Designing a minibinder against the SOS response protein UmuD

The target is UmuD, an SOS response protein from Bacteroidota, or possibly one domain of it. The binding site combines the extended N-terminal stretch of the chain with strands and loops of the folded body. The binder has 90 residues and meets this site with two helices. All structures and changes in binding described here come from computation, not experiment.

Target sequence: MVKIQKIQLPKFSEELELLDFRVDIANNVLVKYYEEGIQAGFPSPALDYKEKRISLDSKYLSKPNSTFLIRAKGMSMAPTLQPNDLLVVYAHVELTDNKIGILSLNNSEFTVKRFDKTNNKLIADNPEFSNIPLEEDDTLSCLGVVAHLVREL

Starting binder sequence: SKLKKFKKESKELFEEYIKDKKDLLNQLKQFEKEGLEELEKVKDPKEKEKFKNHIAEEMRVYGVWAAKNLDNLYKAYLEEYKEIIEEFLQ

The predicted pose of the binder on its target:
């Protein structure tokens, strides 16, 4: 008989802050860049390359319905993530080995940890915080994968 | 009998799946209802608009999370049903 755990809506832990997120196509900032250089084989005339323009929103926020912006507020993922980092979270990306995810373990609050699939545990990148070993009966839910961050220096 | 066991286990499994699905969807409805009730208590128009936008973003989070959990719930149901079928066909 299948044991189906009662599914509950997790709250965000105090180490995370959900931010409002809207894409405004009318105010896109387009920038020039060259993705491929003149080294496509041997040196070639630069005049063969077509100028490209890109919006950073188009590059990093191309699937806005499955993308979330979350402010990091805790220290558990330091130095990889630091307080006040803006996290770009993709719900459409699978949580695979060594990825950082927004996770709920056994219907707990959403927290941010690295998934160590090889050793079946959740990693706090900050060594002052404990890792969480996963047991056979644990249910791990992932809202999304932390794919990018924006950090003020 | 095998057939009676199969029918009983299949029915119980399906009913549990439907109940869990409905419970999750009811939680989403209740969360939205409670958020809208709290929104109506906010008097300052600027703060009300901020609160409305925050509720909308929370609903988007929970919509995505619920879709993932419903998919996982369905997959778990199918795997258990496969085991029931395999035992019956033994």
């Amino acid at each position: 008989m299948v044991k189906i755990q009662k599914i509950q809506l997790p709250k965000f832990s105090e180490e995370l802050e959900l931010l409002d997120f809207r894409v405004d196509i009318a105010n896109n900032v387009l920038v020039k860049y060259y993705e491929e250089g003149i080294q496509a084989g041997f040196p070639s005339p630069a005049l063969d390359y077509k100028e490209k323009r890109i919006s950073l929103d188009s590059k990093y926020l191309s699937k806005p319905n499955s993308t979330f912006l979350i402010r990091a507020k805790g220290m558990s993922m330091a130095p990889t993530l630091q307080p006040n980092d803006l996290l770009v979270v993709y719900a459409h990306v699978e949580l695979t080995d060594n990825k950082i995810g927004i996770l709920s373990l056994n219907n707990s609050e959403f927290t941010v940890k690295r998934f160590d699939k090889t050793n079946n545990k959740l990693i706090a990148d900050n060594p002052e915080f404990s890792n969480i070993p996963l047991e056979e009966d644990d249910t791990l839910s992932c809202l999304g994968v932390v794919a990018h961050l924006v950090r003020e220096l | 009998s095998k057939l009676k066991k199969f029918k009983k286990e299949s029915k119980e499994l399906f009913e549990e799946y439907i109940k869990d699905k409905k419970d999750l969807l009811n939680q989403l409805k209740q969360f939205e209802k409670e958020g809208l009730e709290e929104l109506e208590k906010v008097k300052d128009p600027k703060e009300k608009e901020k609160f409305k936008n925050h509720i909308a973003e929370e609903m988007r989070v929970y919509g995505v999370w619920a879709a993932k959990n419903l998919d996982n719930l369905y997959k778990a149901y199918l795997e258990e049903y496969k085991e029931i079928i395999e035992e019956f066909l033994q």

Each variant is made from the current lead, the best design so far, and compared with it. Replacements are always in the binder, and target residues are identified as such.

1. The effect of tyrosine in place of Glu12, lysine in place of Arg60 and glutamine in place of Val61 is a large predicted reduction in binding. No reliable pose emerges. Arg60 had hydrogen-bonded to the backbone of target Pro64, Asn65 and Thr67, while Val61 lay against target Phe12, Leu18, Phe68 and Leu143. Disrupting these bonds or burying a polar amide could be responsible, but the replacements are not separated.

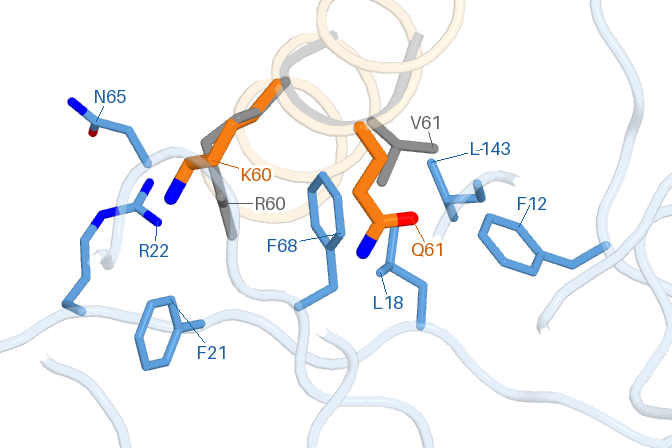
Lysine at 60 and glutamine at 61, laid onto the earlier pose near target Phe12, Leu18, Asn65, Phe68 and Leu143, with old side chains gray, new ones orange and target residues blue. Dashes in these pictures mark polar contacts in a single prediction; the text follows the consensus of the predictions, so the two can differ.

2. With leucine in place of Lys68, predicted affinity comes out far behind. The lysine donated hydrogen bonds to the backbone of target Ala91, Cys142 and Leu143. Leucine only grazes Cys142, and its hydrocarbon side chain probably leaves those backbone groups unsatisfied.

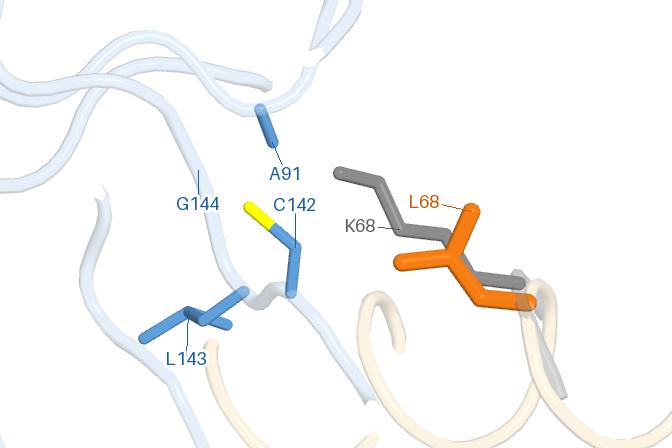
Leucine in place of Lys68, beside target Ala91, Cys142 and Leu143.

3. Phenylalanine in place of Trp65 looks like an improvement in the model. It keeps the contacts with target Pro10, Phe110 and Leu143 and adds Ser141 and Cys142, suggesting that the smaller ring fits the pocket better. Binder Asp23 also gains a salt bridge to target Lys6, though a little packing is lost elsewhere. This variant becomes the lead.

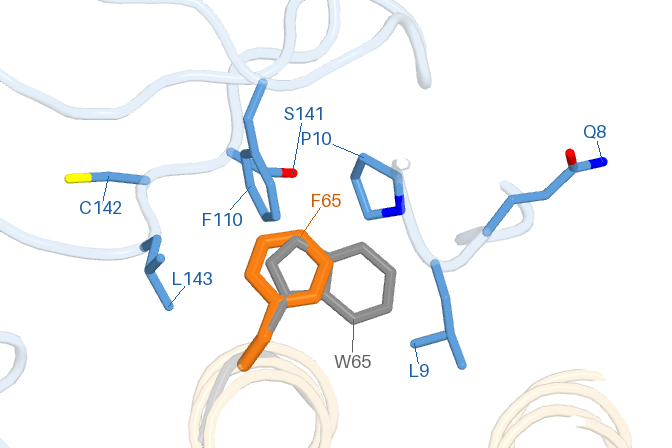
Phenylalanine in place of Trp65, among target Pro10, Phe110, Ser141, Cys142 and Leu143.

4. For isoleucine in place of Asp20, phenylalanine in place of Gln27 and glutamate in place of Asn53, the computed verdict is a loss. Ile20 gains packing, but Phe27 cannot make glutamine's hydrogen bonds to the backbone of target Ile7 and Leu9. Glu53 also brings negative charge near target Asp20. Either drawback may contribute.

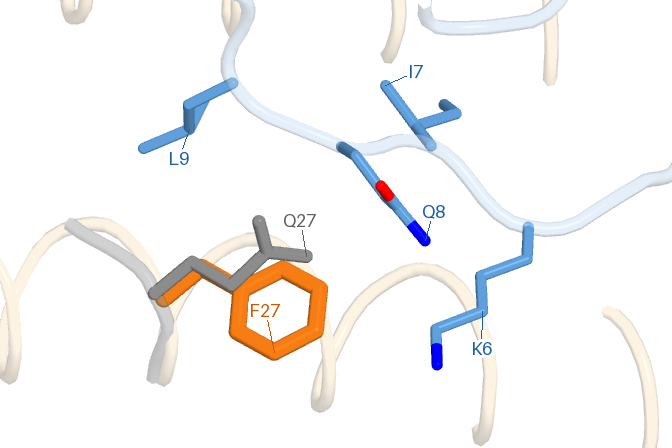
Phenylalanine in place of Gln27, along target Lys6 to Leu9.

5. The predicted effect of alanine in place of Glu57, arginine in place of Tyr62 and threonine in place of Glu80 is a reduction in binding. Ala57 no longer reaches target Leu18, Arg62 keeps the backbone bond to target Pro10 but stops packing against it, and Thr80 scarcely meets target Val2. The thinner packing may explain the result.

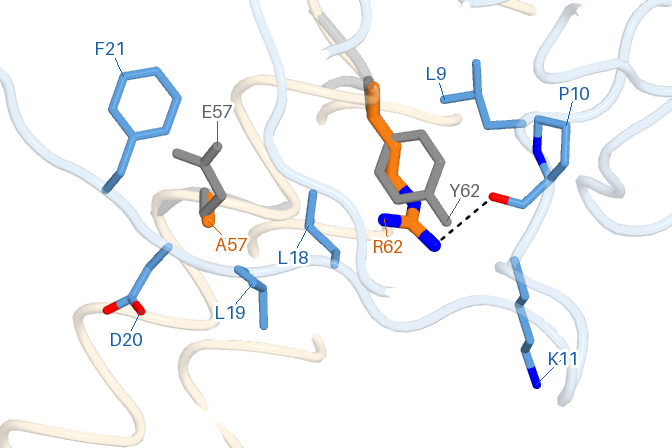
Arginine at 62 and alanine at 57, near target Leu9, Pro10, Leu18 and Asp20.

6. With threonine in place of Asp23, isoleucine in place of Leu24 and lysine in place of Glu80, modelled affinity falls behind. The salt bridge to target Lys6 disappears, and Lys80 only brushes target Val2. Binder residues 24, 27 and 28 all lose interactions with target Leu9, suggesting a looser hold on the N-terminal stretch.

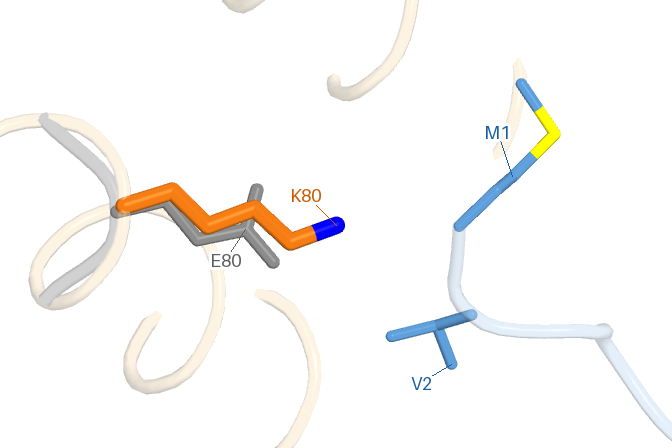
Lysine in place of Glu80 near target Met1 and Val2, with the old binder laid onto the new pose.

7. Glutamate in place of both Leu13 and Asn69, with proline in place of Glu58, looks about even in the prediction. Glu69 adds a hydrogen bond to target Ser141 and Pro58 rests on target Leu18, while binder residues 13 and 73 lose their packing on target Ile4. Gains and losses may cancel, and the lead is unchanged.

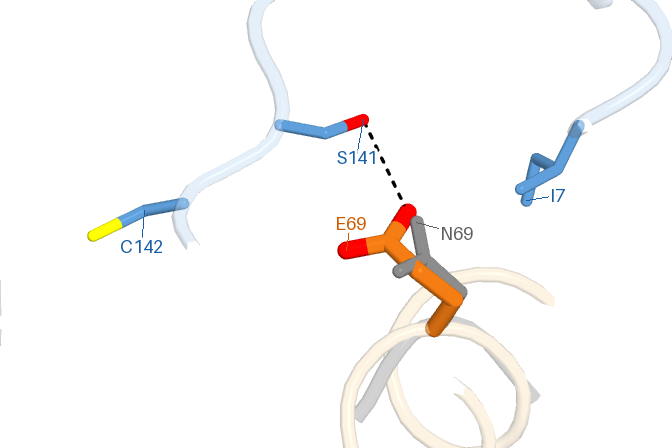
Glutamate in place of Asn69, near target Ile7, Ser141 and Cys142.

8. Lysine in place of both Glu58 and Asn72, with glutamine in place of Leu73, yields a computed gain. Lys58 now lies against target Leu18. Lys72 hydrogen-bonds to the backbone of target Leu140, where asparagine had no lasting contact. Gln73 keeps the packing on target Ile4 and adds a bond to the backbone of target Gln5. Long polar side chains seem suited to this exposed backbone, although none can be credited alone. All three are carried forward.

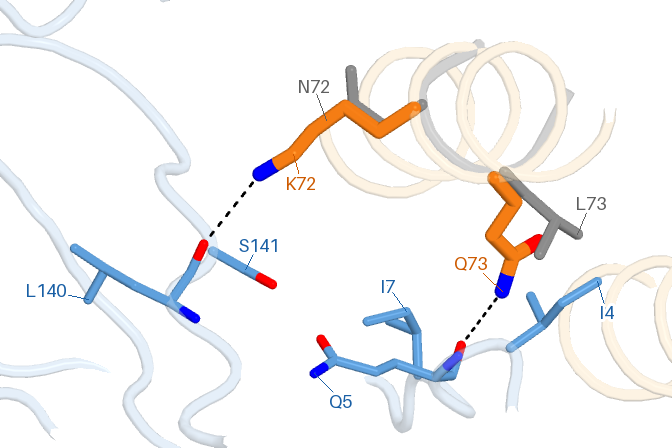
Glutamine at 73 and lysine at 72, near target Ile4, Gln5 and Leu140.

9. The effect of isoleucine in place of Leu24, now on its own, is weaker predicted binding. Leucine touched target Ile7 and Leu9, whereas isoleucine reaches only Ile7, and binder Phe65 loses its contact with Ile7. As the two side chains are isomers, shape is the likely cause.

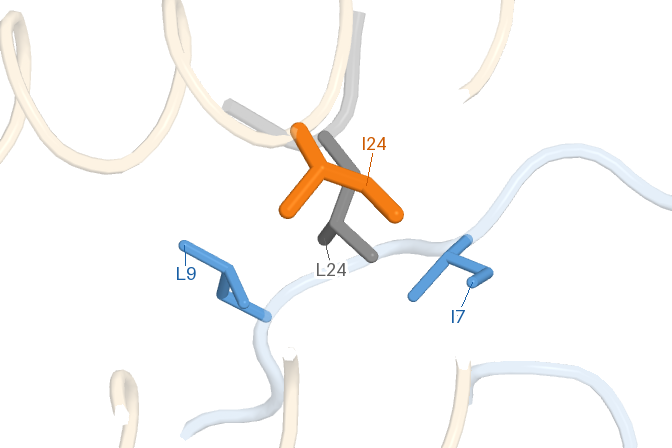
Isoleucine in place of Leu24, beside target Ile7 and Leu9.

10. With tryptophan back in place of Phe65, predicted affinity trails far behind. The larger ring gives up target Ser141 and Cys142, and binder Leu24 loses target Leu9. This mirrors variant 3 and supports a pocket better sized for a single ring.

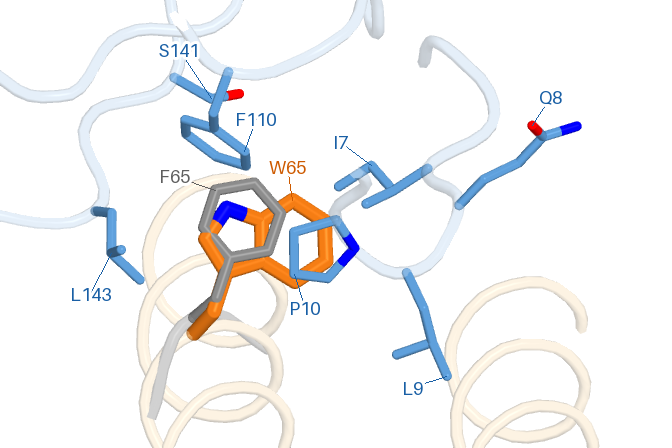
Tryptophan in place of Phe65, among target Ile7, Pro10, Phe110, Ser141 and Leu143.

11. Methionine in place of Tyr62 appears to make little difference to modelled binding. It preserves packing on target Leu9 and Pro10 but drops the hydrogen bond to the Pro10 backbone. Since the arginine in variant 5 kept that bond and lost packing, nonpolar contact may matter more here. The lead retains tyrosine.

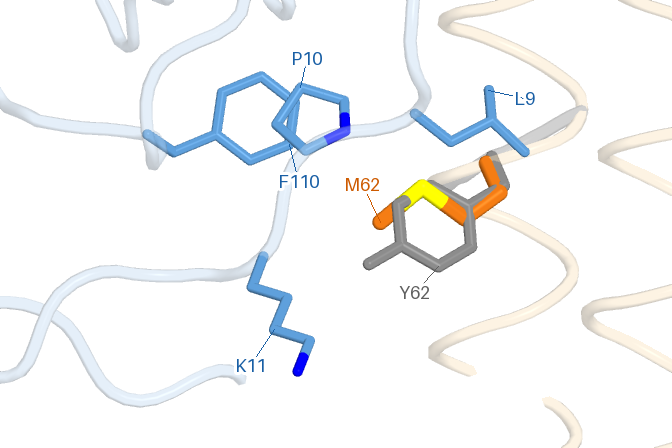
Methionine in place of Tyr62, beside target Leu9 and Pro10.

12. For tyrosine in place of Phe65, the computed verdict is a loss. The ring keeps its contacts except that with target Ile7. Its hydroxyl gains no hydrogen bond and may be costly to accommodate in a largely nonpolar pocket.

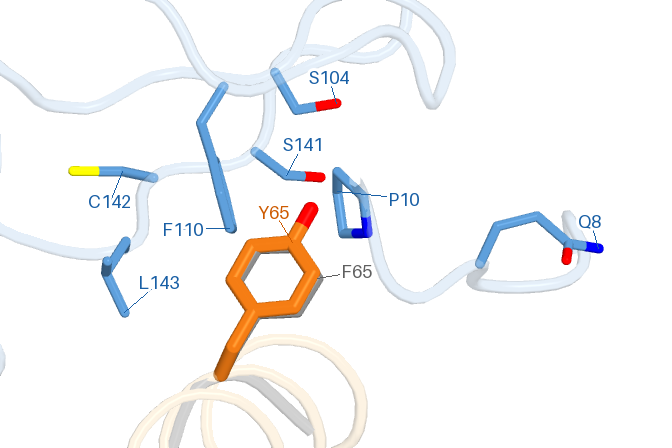
Tyrosine in place of Phe65, among target Pro10, Phe110, Ser141, Cys142 and Leu143.

13. The predicted effect of glutamine in place of Glu80 is an improvement. Glutamine still packs against target Val2 and now hydrogen-bonds to its backbone, while binder Asp20 gains contact with target Ile4. The amide has glutamate's reach but can also donate a hydrogen bond, which plausibly helps. This variant becomes the lead.

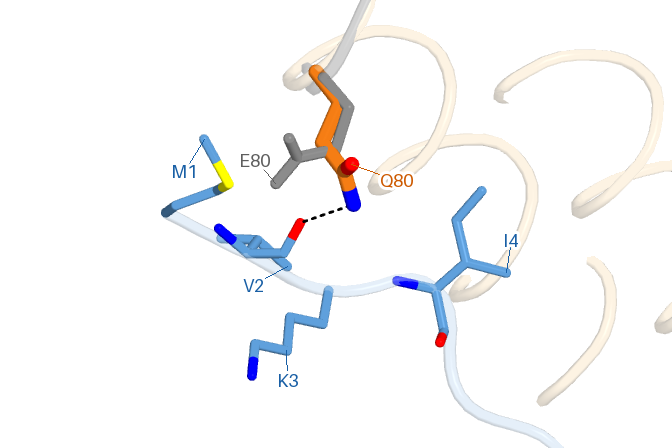
Glutamine in place of Glu80, beside target Met1 to Ile4.

14. With arginine in place of Leu13, modelled affinity comes out far behind. Arginine makes fuller contact with target Ile4 than leucine did, but binder Glu16, Asp20 and Leu24 lose their contacts with target Ile4, Lys6 and Ile7, respectively. The long side chain may displace its neighbors' hold on this stretch.

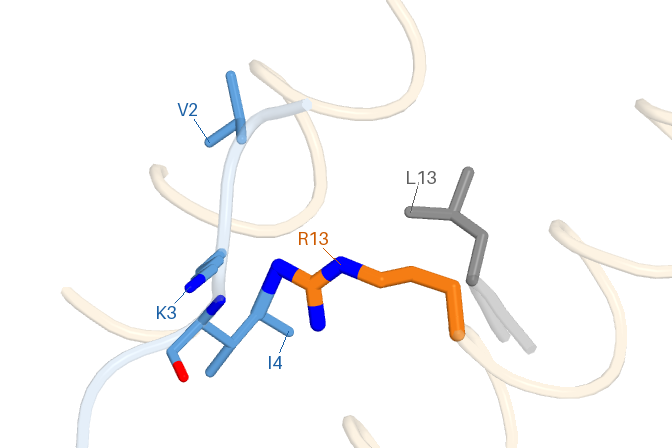
Arginine in place of Leu13 near target Val2, Lys3 and Ile4, with the old binder laid onto the new pose.

15. Arginine in place of Glu16 looks like a large step backward in the prediction. The pose shifts, and both this position and binder Gln73 lose their packing on target Ile4. Positive charge may be unwelcome near the lysine-rich N-terminus, though the contacts do not establish this.

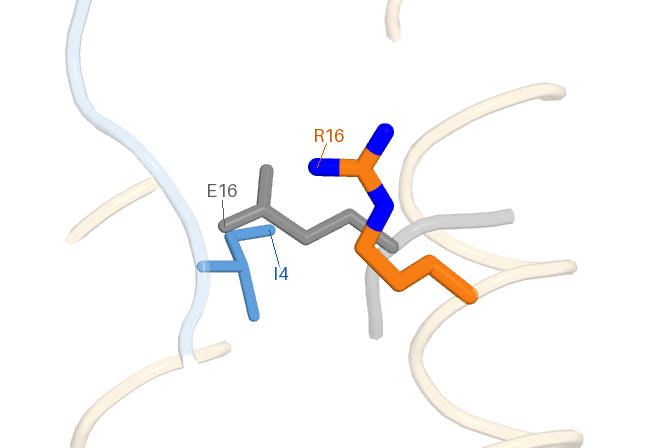
Arginine in place of Glu16 near target Ile4, with the old binder laid onto the new pose.

16. Leucine in place of Lys72 brings a large computed loss. The hydrogen bond to the backbone of target Leu140 vanishes, and leucine finds no stable partner. Binder Glu16, Gln73 and Ala76 also leave target Ile4, despite new contacts elsewhere. The result suggests that Lys72 contributed to the gain in variant 8.

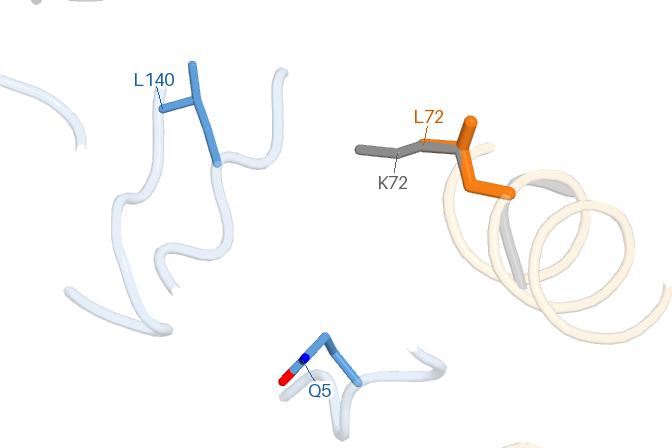
Leucine in place of Lys72, near target Gln5 and Leu140.

17. The effect of glutamate in place of Gln27, isoleucine in place of His54 and threonine in place of Lys58 is a large reduction in predicted binding. Glu27 forms a salt bridge with target Lys6 but gives up the backbone bonds to target Ile7 and Leu9. Positions 54 and 58 stay marginal to the interface. As in variant 4, losing the glutamine is a likely but unisolated cause.

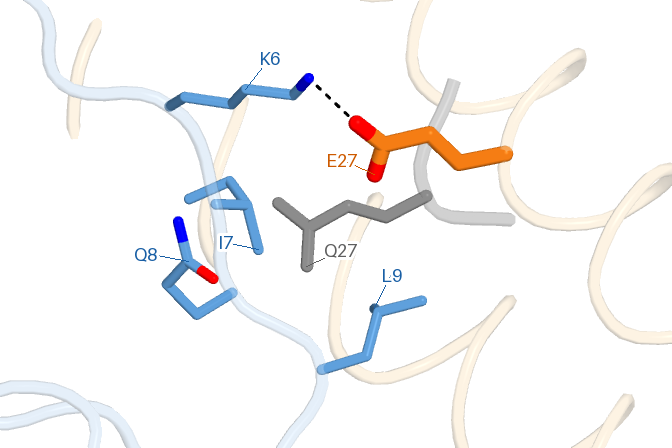
Glutamate in place of Gln27, along target Lys6 to Leu9.

18. With asparagine in place of Lys68, predicted affinity ends up far behind. Asparagine bonds to the backbone of target Ala91 but misses Cys142 and Leu143. Taken with variant 2, this implies that polarity alone is insufficient and that lysine's reach or charge is needed.

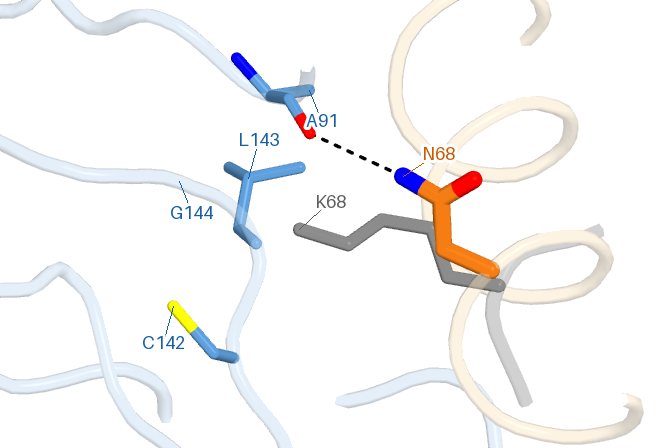
Asparagine in place of Lys68, beside target Ala91, Cys142 and Leu143.

The best design is variant 13, which carries Lys58, Phe65, Lys72, Gln73 and Gln80. It is predicted to bind far better than the starting design, with a confidently modelled interface.

Final binder sequence: SKLKKFKKESKELFEEYIKDKKDLLNQLKQFEKEGLEELEKVKDPKEKEKFKNHIAEKMRVYGVFAAKNLDKQYKAYLEQYKEIIEEFLQ

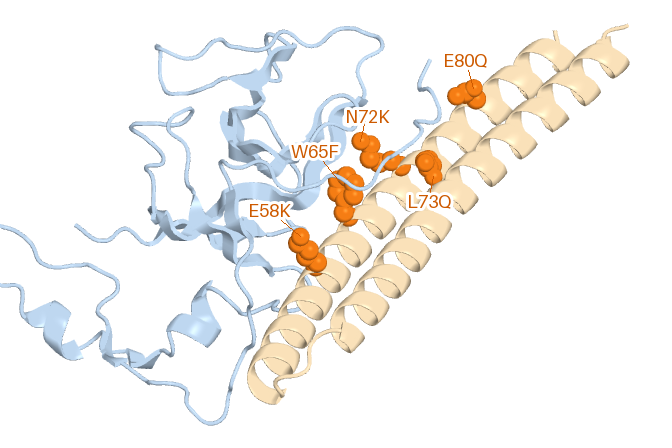
The final complex, with the target pale blue, the binder pale orange and side chains that differ from the start as orange spheres.

The predictions favor a closely fitted nonpolar center. Binder position 65 prefers phenylalanine in the pocket formed around target Pro10, Phe110 and Leu143, and position 24 prefers leucine against target Ile7 and Leu9. Position 62 accepts tyrosine or methionine. Around this center, they favor long polar side chains that bond to the target's backbone: lysine at 68 and 72 and glutamine at 80. Gln27, Arg60, Val61 and Gln73 also appear worth keeping, though they were changed only in combinations. The modelled results argue against a larger or hydroxylated ring at 65, isoleucine at 24, arginine at 13 or 16, and replacing either backbone-binding lysine with a side chain that cannot make its bonds.